# Tuning a minibinder against NlpC, swap by swap

Target, bacterial NlpC (possibly a single domain): MRHLMLLLVALGMVGCASAPQPEVASKIEVSMMEPVIEPEASQTPDVNEILTVYKEWRGVPYRMGGSSQRGIDCSAFAREVFRNAVGIELPRDTRSQVHEGTRVSKQDLVEGDLVFFKINRRLNHVGIYVGNGEFIHASTRAGVTRSKLDSSYWRSKFWQARRIDI

Starting minibinder, 66 residues: MGEHFTDEQDDLLWDLLEEMGISMEEGQYFMEENHDELLRFLKRKGAKSLEEIREAGREFIKRKLQ

Folding the sequences together gives this model.
């Protein structure tokens, strides 16, 4: 008394005798061969969300190993921005962050790309590109601030950039 | 712009900061703040050899730290 199998019978259509076929019965693939460059919607993080997080942190002093409004380091700030503006958890330290995502050239930077600097043989630094040649970061001199990639100091220290997949 | 310290000059200046008892964090602050002025100072002195850069660099750092 327990074998109740309800068989669902899919009824075919009644009014349509012809089999619907893709209209491409022979060789119409030319549209695939002509690349059409359409404007793409941005596939990068929303820079407005990034800047909203930045405004909440602006002026917070630098503190090595810090991750709070009382003091924060460069990789913790990058992590904070990506967590809150993008919903992505970056690794805690710069040495791990530099391996995330896909490498991009300086000429191809877009908003949300990570920018990395070699301060010296032992120390690296990270920021987030926000357009117009500028990046946000926790600077040892100024705390959380906006700086120019083309300034003499930061240009001389530039190492590489990374695009994090969203 | 093309003018900046070579890797060897940069290493020497960082070694000098360490020799003078400046911590890594203090050195980062110092170099961020003073990089351009230090570069101009060394050019004005005509310091080219590593020894000349060390001596002029020491003078600059002493003046800045008072």
């Amino acid at each position: 008394m327990r074998h109740l199998m309800l068989l669902l019978v899919a009824l075919g259509m009644v009014g349509c005798a012809s089999a619907p076929q893709p209209e491409v019965a022979s060789k119409i693939e030319v549209s695939m061969m002509e690349p059409v460059i359409e404007p793409e919607a941005s596939q990068t993080p929303d820079v407005n969300e990034i800047l909203t997080v930045y405004k909440e942190w602006r002026g917070v002093p630098y503190r090595m190993g810090g991750s709070s409004q009382r003091g924060i380091d460069c990789s913790a700030f990058a992590r904070e921005v990506f967590r809150n503006a993008v919903g992505i958890e970056l690794p805690r330290d710069t040495r791990s962050q530099v391996h995330e995502g896909t490498r991009v050239s300086k000429q191809d930077l877009v908003e949300g790309d990570l920018v990395f600097f070699k301060i010296n043989r032992r120390l690296n630094h990270v920021g987030i590109y926000v357009g117009n040649g500028e990046f946000i970061h926790a600077s040892t001199r100024a705390g959380v601030t906006r700086s120019k990639l083309d300034s003499s100091y930061w240009r001389s220290k530039f190492w590489q950039a990374r695009r994090i997949d969203i | 712009m093309g003018e900046h310290f070579t890797d060897e000059q940069d290493d020497l200046l960082w070694d000098l900061l360490e020799e003078m008892g400046i911590s890594m964090e203090e050195g980062q602050y110092f170099m961020e703040e003073n990089h351009d002025e230090l570069l101009r100072f060394l050019k004005r002195k005509g310091a080219k050899s590593l020894e000349e850069i060390r001596e002029a660099g020491r003078e600059f750092i002493k003046r800045k730290l008072q």

The binder's first helix lies along the target's Ile119, Asn120, Arg121 and Lys157. Its second helix runs past the target's Leu123, the Ser139–Thr140–Arg141 stretch, and a helix carrying Ser152, Tyr153 and Trp154. Every swap below is in the binder, and the residues it touches are the target's. All structures and binding effects here, however plausible, are computed rather than measured.

## Variant 1: methionine 24 to glutamate, glutamine 28 to leucine

Both original residues rest against Leu123, and Gln28 also meets Thr140. The pair leaves predicted affinity about where it is.

Glu24 adds Met64 and Leu28 gains a backbone hydrogen bond to Thr140, while binder His35 loses Ser152. Gains and losses may cancel, and the starting design stays the running best.

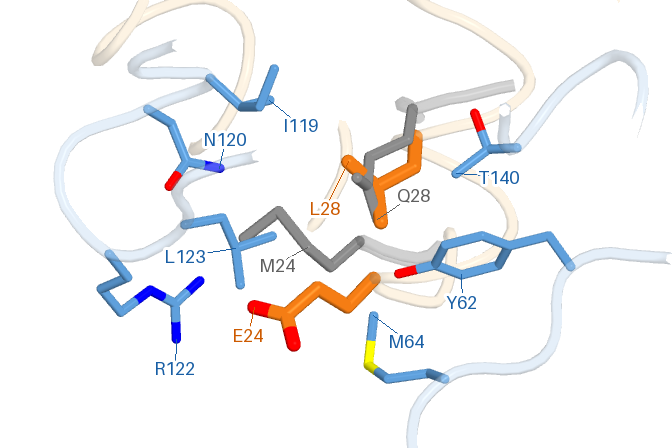
Glu24 and Leu28 near target Met64, Leu123 and Thr140, with old side chains gray, new ones orange and target residues blue. Here and below, any dashes link polar atoms that lie close in one sampled model; the text counts only contacts that most of the models share.

## Variant 2: tryptophan 14 to tyrosine, glutamate 18 to aspartate

Trp14 lies against Ile119 and Asn120, and Glu18 grazes Arg122. Predicted affinity goes down sharply.

Tyr14 keeps both partners, while the shorter Asp18 loses its hold on the target. These modest changes don't explain so large a drop.

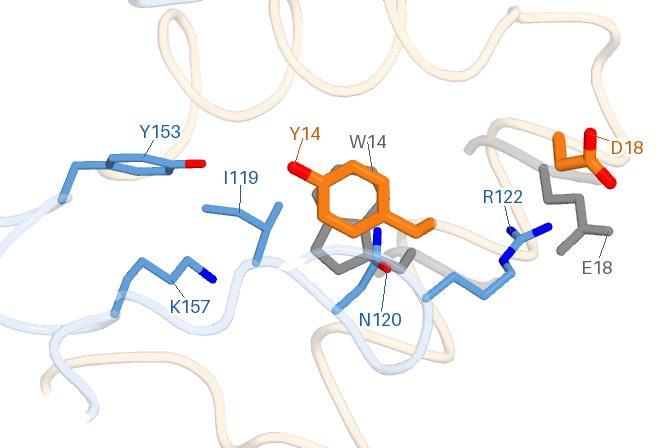
Tyr14 and Asp18 with target Ile119, Asn120 and Arg122.

## Variant 3: tyrosine 29 to alanine, histidine 35 to tyrosine

Tyr29 leans on Arg141, and His35 on Ser152 and Tyr153. Together, the swaps improve modelled binding, making this the running best.

Ala29 touches both Thr140 and Arg141 and hydrogen-bonds to Thr140 through its backbone, although binder Glu32 loses a bond to that threonine. Tyr35 keeps the histidine's partners and adds a hydrogen bond to Ser156. Less bulk at 29 may let the helix settle closer, and the longer reach at 35 may help too.

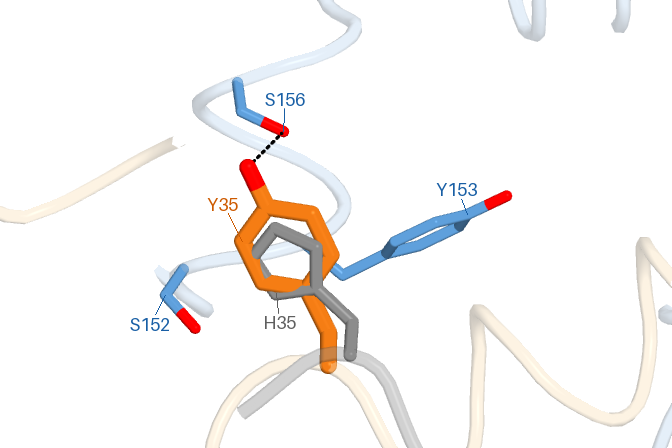
The histidine 35 to tyrosine swap beside target Ser152, Tyr153 and Ser156.

## Variant 4: methionine 31 to arginine, glutamate 32 to methionine, tyrosine 35 to glutamate

All three original residues touch Tyr153. Glu32 also meets Arg141 and Trp154 and hydrogen-bonds to Ser139, while Tyr35 bonds to Ser156. The calculation suggests far poorer binding.

The variant can't be placed reliably on the target. Changing three neighbours of Tyr153 at once probably dismantles that patch.

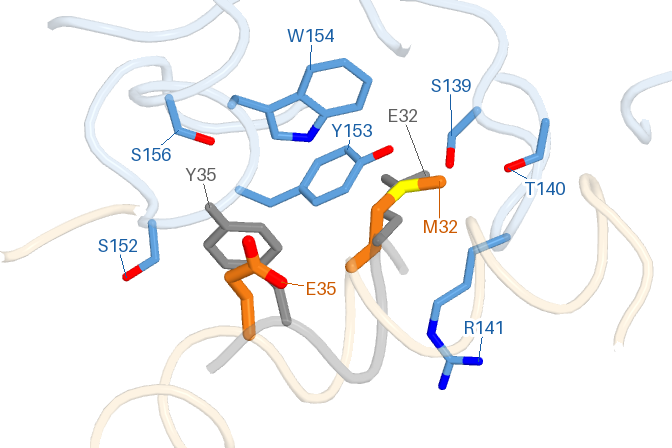
Met32 and Glu35 with target Ser139, Arg141, Tyr153 and Ser156.

## Variant 5: aspartate 10 to asparagine, glutamate 18 to lysine, glutamate 33 to aspartate

In the running best, Asp10 forms a salt bridge with Lys157 and Glu18 with Arg122, while Glu33 rests on Arg141. The predicted effect is a reduction in binding.

Asn10 hydrogen-bonds to Lys157 and the Ile119 backbone, and Asp33 pairs with Arg141. Lys18 has no lasting contact and is the likeliest culprit, since it replaces an attraction to Arg122 with a like charge.

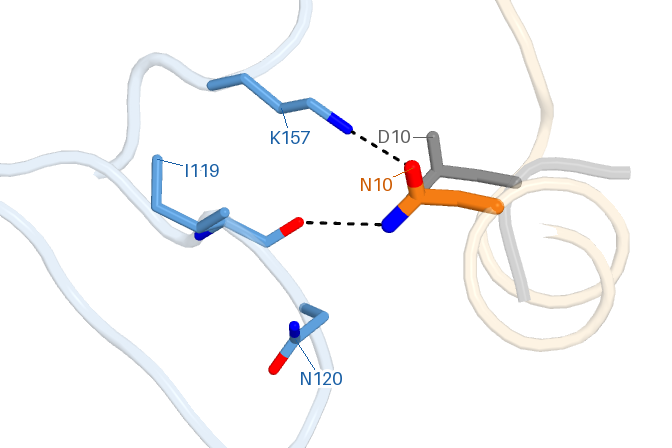
The aspartate 10 to asparagine swap near target Ile119 and Lys157.

## Variant 6: alanine 29 to serine, glutamate 32 to lysine

Ala29 sits against Thr140 and Arg141, and Glu32 among Ser139, Arg141, Tyr153 and Trp154. In the predicted comparison, the advantage goes to the running best by a wide margin.

No dependable binding arrangement emerges. Serine is a small change, so repulsion between Lys32 and Arg141 seems the more likely cause.

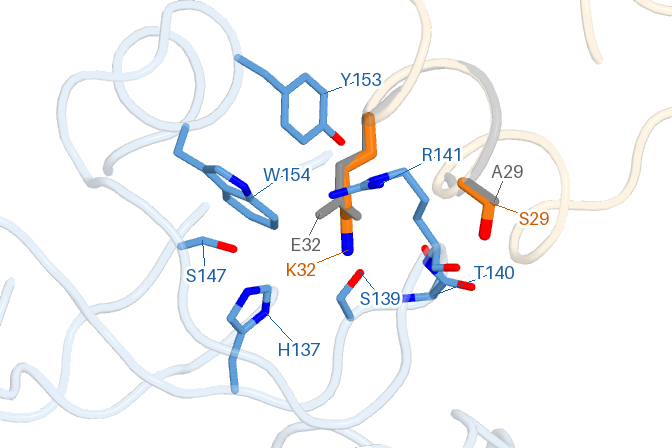
Ser29 and Lys32 near target Ser139, Thr140 and Arg141, with the variant laid onto the earlier design's pose.

## Variant 7: aspartate 15 to glutamate, glutamate 32 to aspartate

Asp15 forms a salt bridge with Arg121, and Glu32 hydrogen-bonds to Ser139 beside Arg141. These swaps leave expected affinity roughly as is, so neither is kept.

Glu15 loses its contact. Asp32 gives up Ser139 but forms a salt bridge with Arg141 and still touches Tyr153 and Trp154. Either acid appears workable at 32.

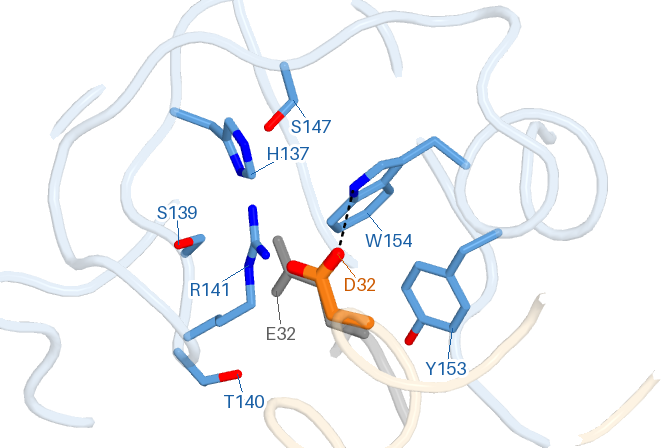
The glutamate 32 to aspartate swap among target Ser139, Arg141, Tyr153 and Trp154.

## Variant 8: aspartate 10 to methionine, methionine 31 to isoleucine

Asp10 pairs with Lys157, and Met31 lies against Tyr153. Predicted affinity falls steeply.

Both replacements keep their neighbours, but Met10 offers the lysine no polar partner, and binder Gln28 slips off Leu123. Isoleucine's branching may also sit less well in the helix.

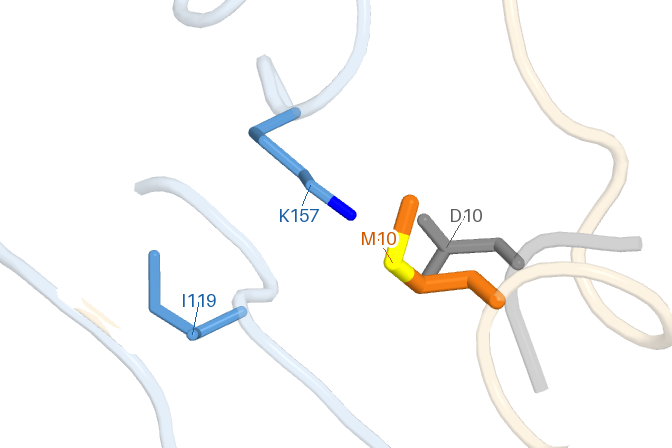
The aspartate 10 to methionine swap beside target Ile119 and Lys157.

## Variant 9: aspartate 10 to glutamate, glutamate 32 to leucine

The original acids engage Lys157 and Ser139, respectively. When introduced, these swaps severely impair modelled binding.

Glu10 preserves the salt bridge, which points suspicion at Leu32. It still touches Arg141, Tyr153 and Trp154, but cannot hydrogen-bond to Ser139 or offset the arginine's charge. Binder Ala29 also loses Arg141.

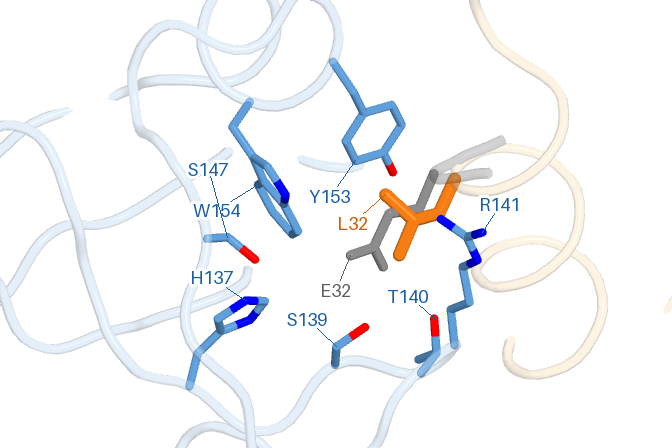
The glutamate 32 to leucine swap among target Ser139, Arg141, Tyr153 and Trp154.

## Variant 10: glutamate 25 to tyrosine, tyrosine 35 to serine

Glu25 touches Tyr62, while Tyr35 spans Ser152, Tyr153 and Ser156. The prediction suggests poorer binding.

Tyr25 spreads across Tyr62, Met64 and Thr140, but Ser35 only brushes Tyr153. Losing the ring and its bond to Ser156 probably outweighs any gain at 25.

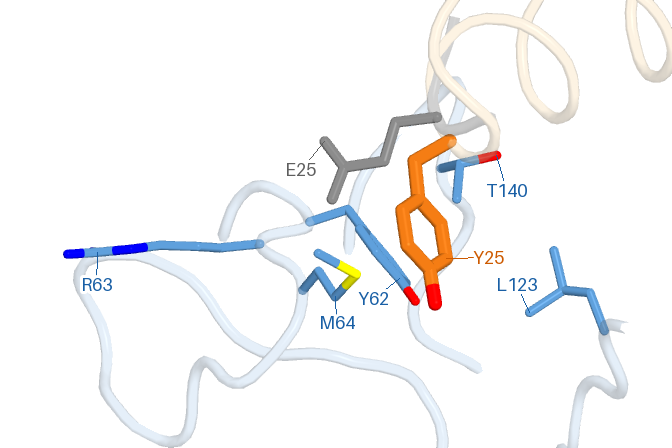
The glutamate 25 to tyrosine swap near target Tyr62, Met64 and Thr140.

## Variant 11: glutamate 25 to methionine, glutamine 28 to alanine

Glu25 meets only Tyr62, and Gln28 lies against Leu123 and Thr140. The computed effect on binding is an improvement, and both swaps join the running best.

Met25 contacts Tyr62, Met64 and Leu123, a largely nonpolar patch that should suit it better than a charge. Ala28 touches only Thr140, possibly leaving room for the methionine at Leu123. Binder Glu32 regains its hydrogen bond to Thr140.

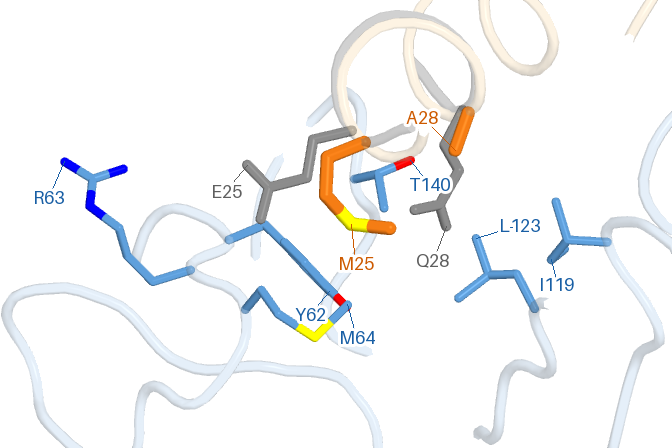
Met25 and Ala28 with target Tyr62, Met64, Leu123 and Thr140.

## Variant 12: tryptophan 14 to serine, alanine 29 to aspartate, glutamate 32 to arginine

Trp14 covers Ile119 and Asn120, and Ala29 adjoins Thr140 and Arg141. Glu32 now bonds to Ser139 and Thr140 and pairs with Arg141. On predicted binding, the running best wins by a long way.

Asp29 forms a salt bridge with Arg141, but Arg32 puts a positive charge beside that same arginine, and Ser14 keeps only a glancing contact with Asn120. Repulsion and lost surface probably both contribute.

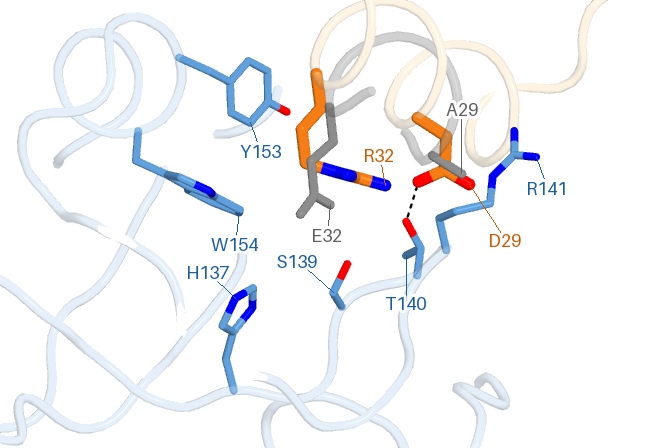
Asp29 and Arg32 near target Ser139, Thr140 and Arg141.

## Variant 13: alanine 29 to leucine, aspartate 36 to asparagine, leucine 39 to methionine

Ala29 has its backbone bond to Thr140, Asp36 hydrogen-bonds to Ser152, and Leu39 skims that serine. This set weakens predicted affinity.

Asn36 keeps its bond, and Met39 drifts out of contact. Leu29 loses the backbone bond and hardly reaches Thr140 or Arg141, suggesting that bulk here holds the helix away.

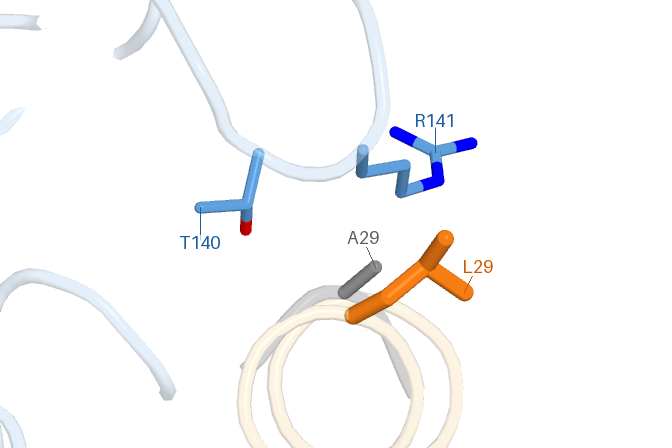
The alanine 29 to leucine swap beside target Thr140 and Arg141.

## Variant 14: tryptophan 14 to phenylalanine, alanine 28 to isoleucine

Trp14 lies on Ile119 and Asn120 and hydrogen-bonds to the Ile119 backbone, while Ala28 touches Thr140. Predicted affinity goes down.

Phe14 retains only Asn120, and Ile28 reaches Ile119 as well as Thr140. Binder Met24 and Met25 both lose Leu123, and Ala29 loses its backbone bond, so the isoleucine may be wedging the second helix off the surface.

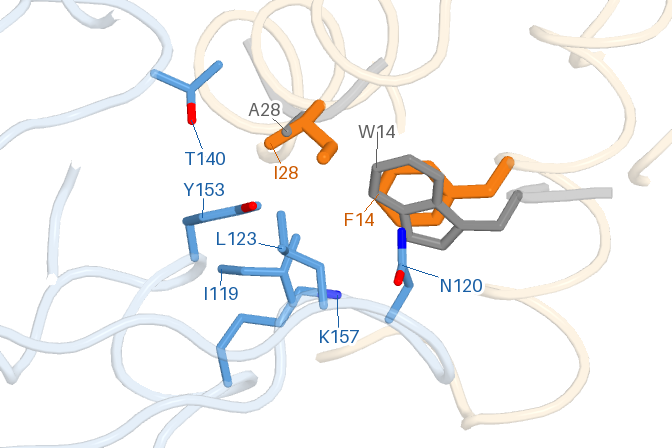
Phe14 and Ile28 with target Ile119, Asn120, Leu123 and Thr140.

## Variant 15: glutamate 32 to glutamine, glutamate 33 to threonine

Both glutamates contact Arg141, Glu32 through a salt bridge. Introducing these swaps impairs computed binding.

Gln32 keeps Ser139 and the aromatic contacts but loses the salt bridge and the Thr140 bond, and Thr33 scarcely reaches Arg141. Binder Ala29's backbone bond goes too. Removing both negative charges beside the arginine is the likely cost.

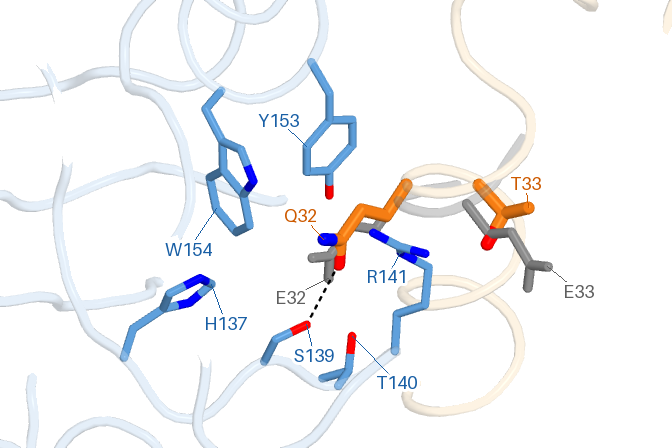
Gln32 and Thr33 near target Ser139, Thr140 and Arg141.

## Variant 16: aspartate 10 to asparagine, tryptophan 14 to phenylalanine, serine 49 to threonine

Asp10 pairs with Lys157, Trp14 bonds to the Ile119 backbone, and Ser49 sits in a loop without regular target contact. Modelling suggests better binding, and all three swaps are carried forward.

Asn10 hydrogen-bonds to Lys157 and the Ile119 backbone, while Phe14 covers Ile119 and Asn120. Binder Asp11 trades its salt bridge with Arg121 for a bond to that residue's backbone, and Thr49 stays off the interface.

Asparagine may be supplying the backbone bond that phenylalanine cannot make. Each appeared separately in a losing variant (5 and 14), so their companions evidently matter.

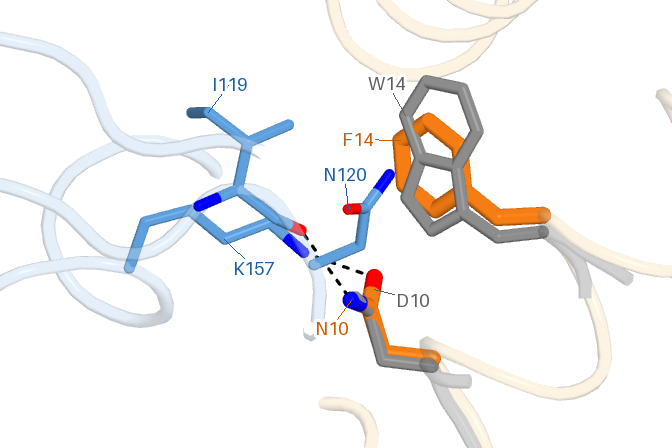
Asn10 and Phe14 with target Ile119, Asn120 and Lys157, the old binder laid onto the new pose.

## Variant 17: aspartate 11 to glycine, glutamate 33 to serine

Asp11 rests on Arg121 and bonds to its backbone, and Glu33 lies against Arg141. The predicted effect on binding is a large reduction.

The model finds no trustworthy placement. Each helix loses an acid facing an arginine, and glycine may also loosen the first helix.

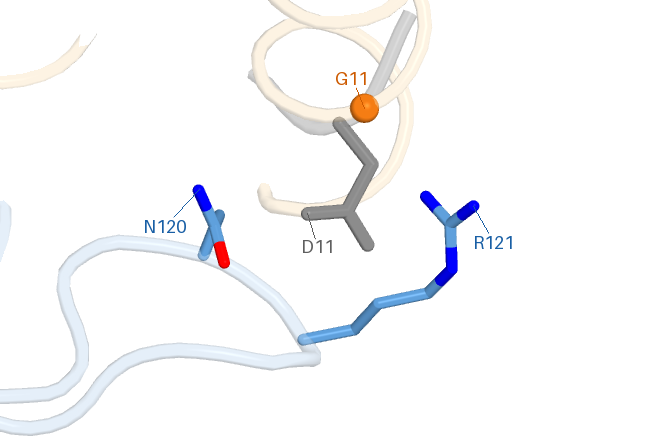
The aspartate 11 to glycine swap near target Asn120 and Arg121, with the variant laid onto the earlier design's pose.

## The best design

Variant 16, which also carries the swaps from variants 3 and 11, is the best overall. It is predicted to bind far better than the start, with a confidently modelled interface.

Final sequence: MGEHFTDEQNDLLFDLLEEMGISMMEGAAFMEENYDELLRFLKRKGAKTLEEIREAGREFIKRKLQ

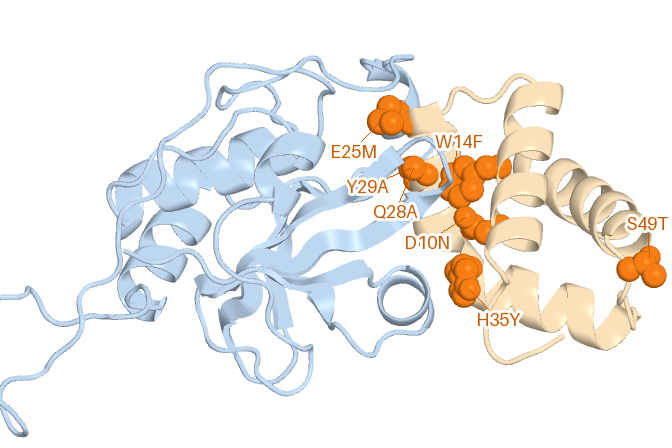
The final complex, with the target pale blue, the binder pale orange and side chains that differ from the start as orange spheres.

## What NlpC wants from a binder

Because the swaps come in groups, these position-by-position preferences are inferences.

On the second helix, the predictions favor an acid at binder position 32, amid the target's Ser139, Arg141, Tyr153 and Trp154. Glutamate and aspartate both appear to serve, whereas every variant with a neutral or positive residue there fares worse. They also favor alanines at 28 and 29 against Thr140, methionine at 25 over Tyr62, Met64 and Leu123, and tyrosine at 35 reaching Tyr153 and Ser156.

On the first helix, they favor asparagine at 10 together with phenylalanine at 14, engaging the target's Ile119, Asn120 and Lys157. The best design also keeps acids at 11, 15 and 18 facing Arg121 and Arg122, and at 33 facing Arg141.

The predictions argue against positive charges near those arginines, extra bulk at 29, isoleucine at 28, a nonpolar residue at 10, and shrinking the rings at 14 or 35 to serine.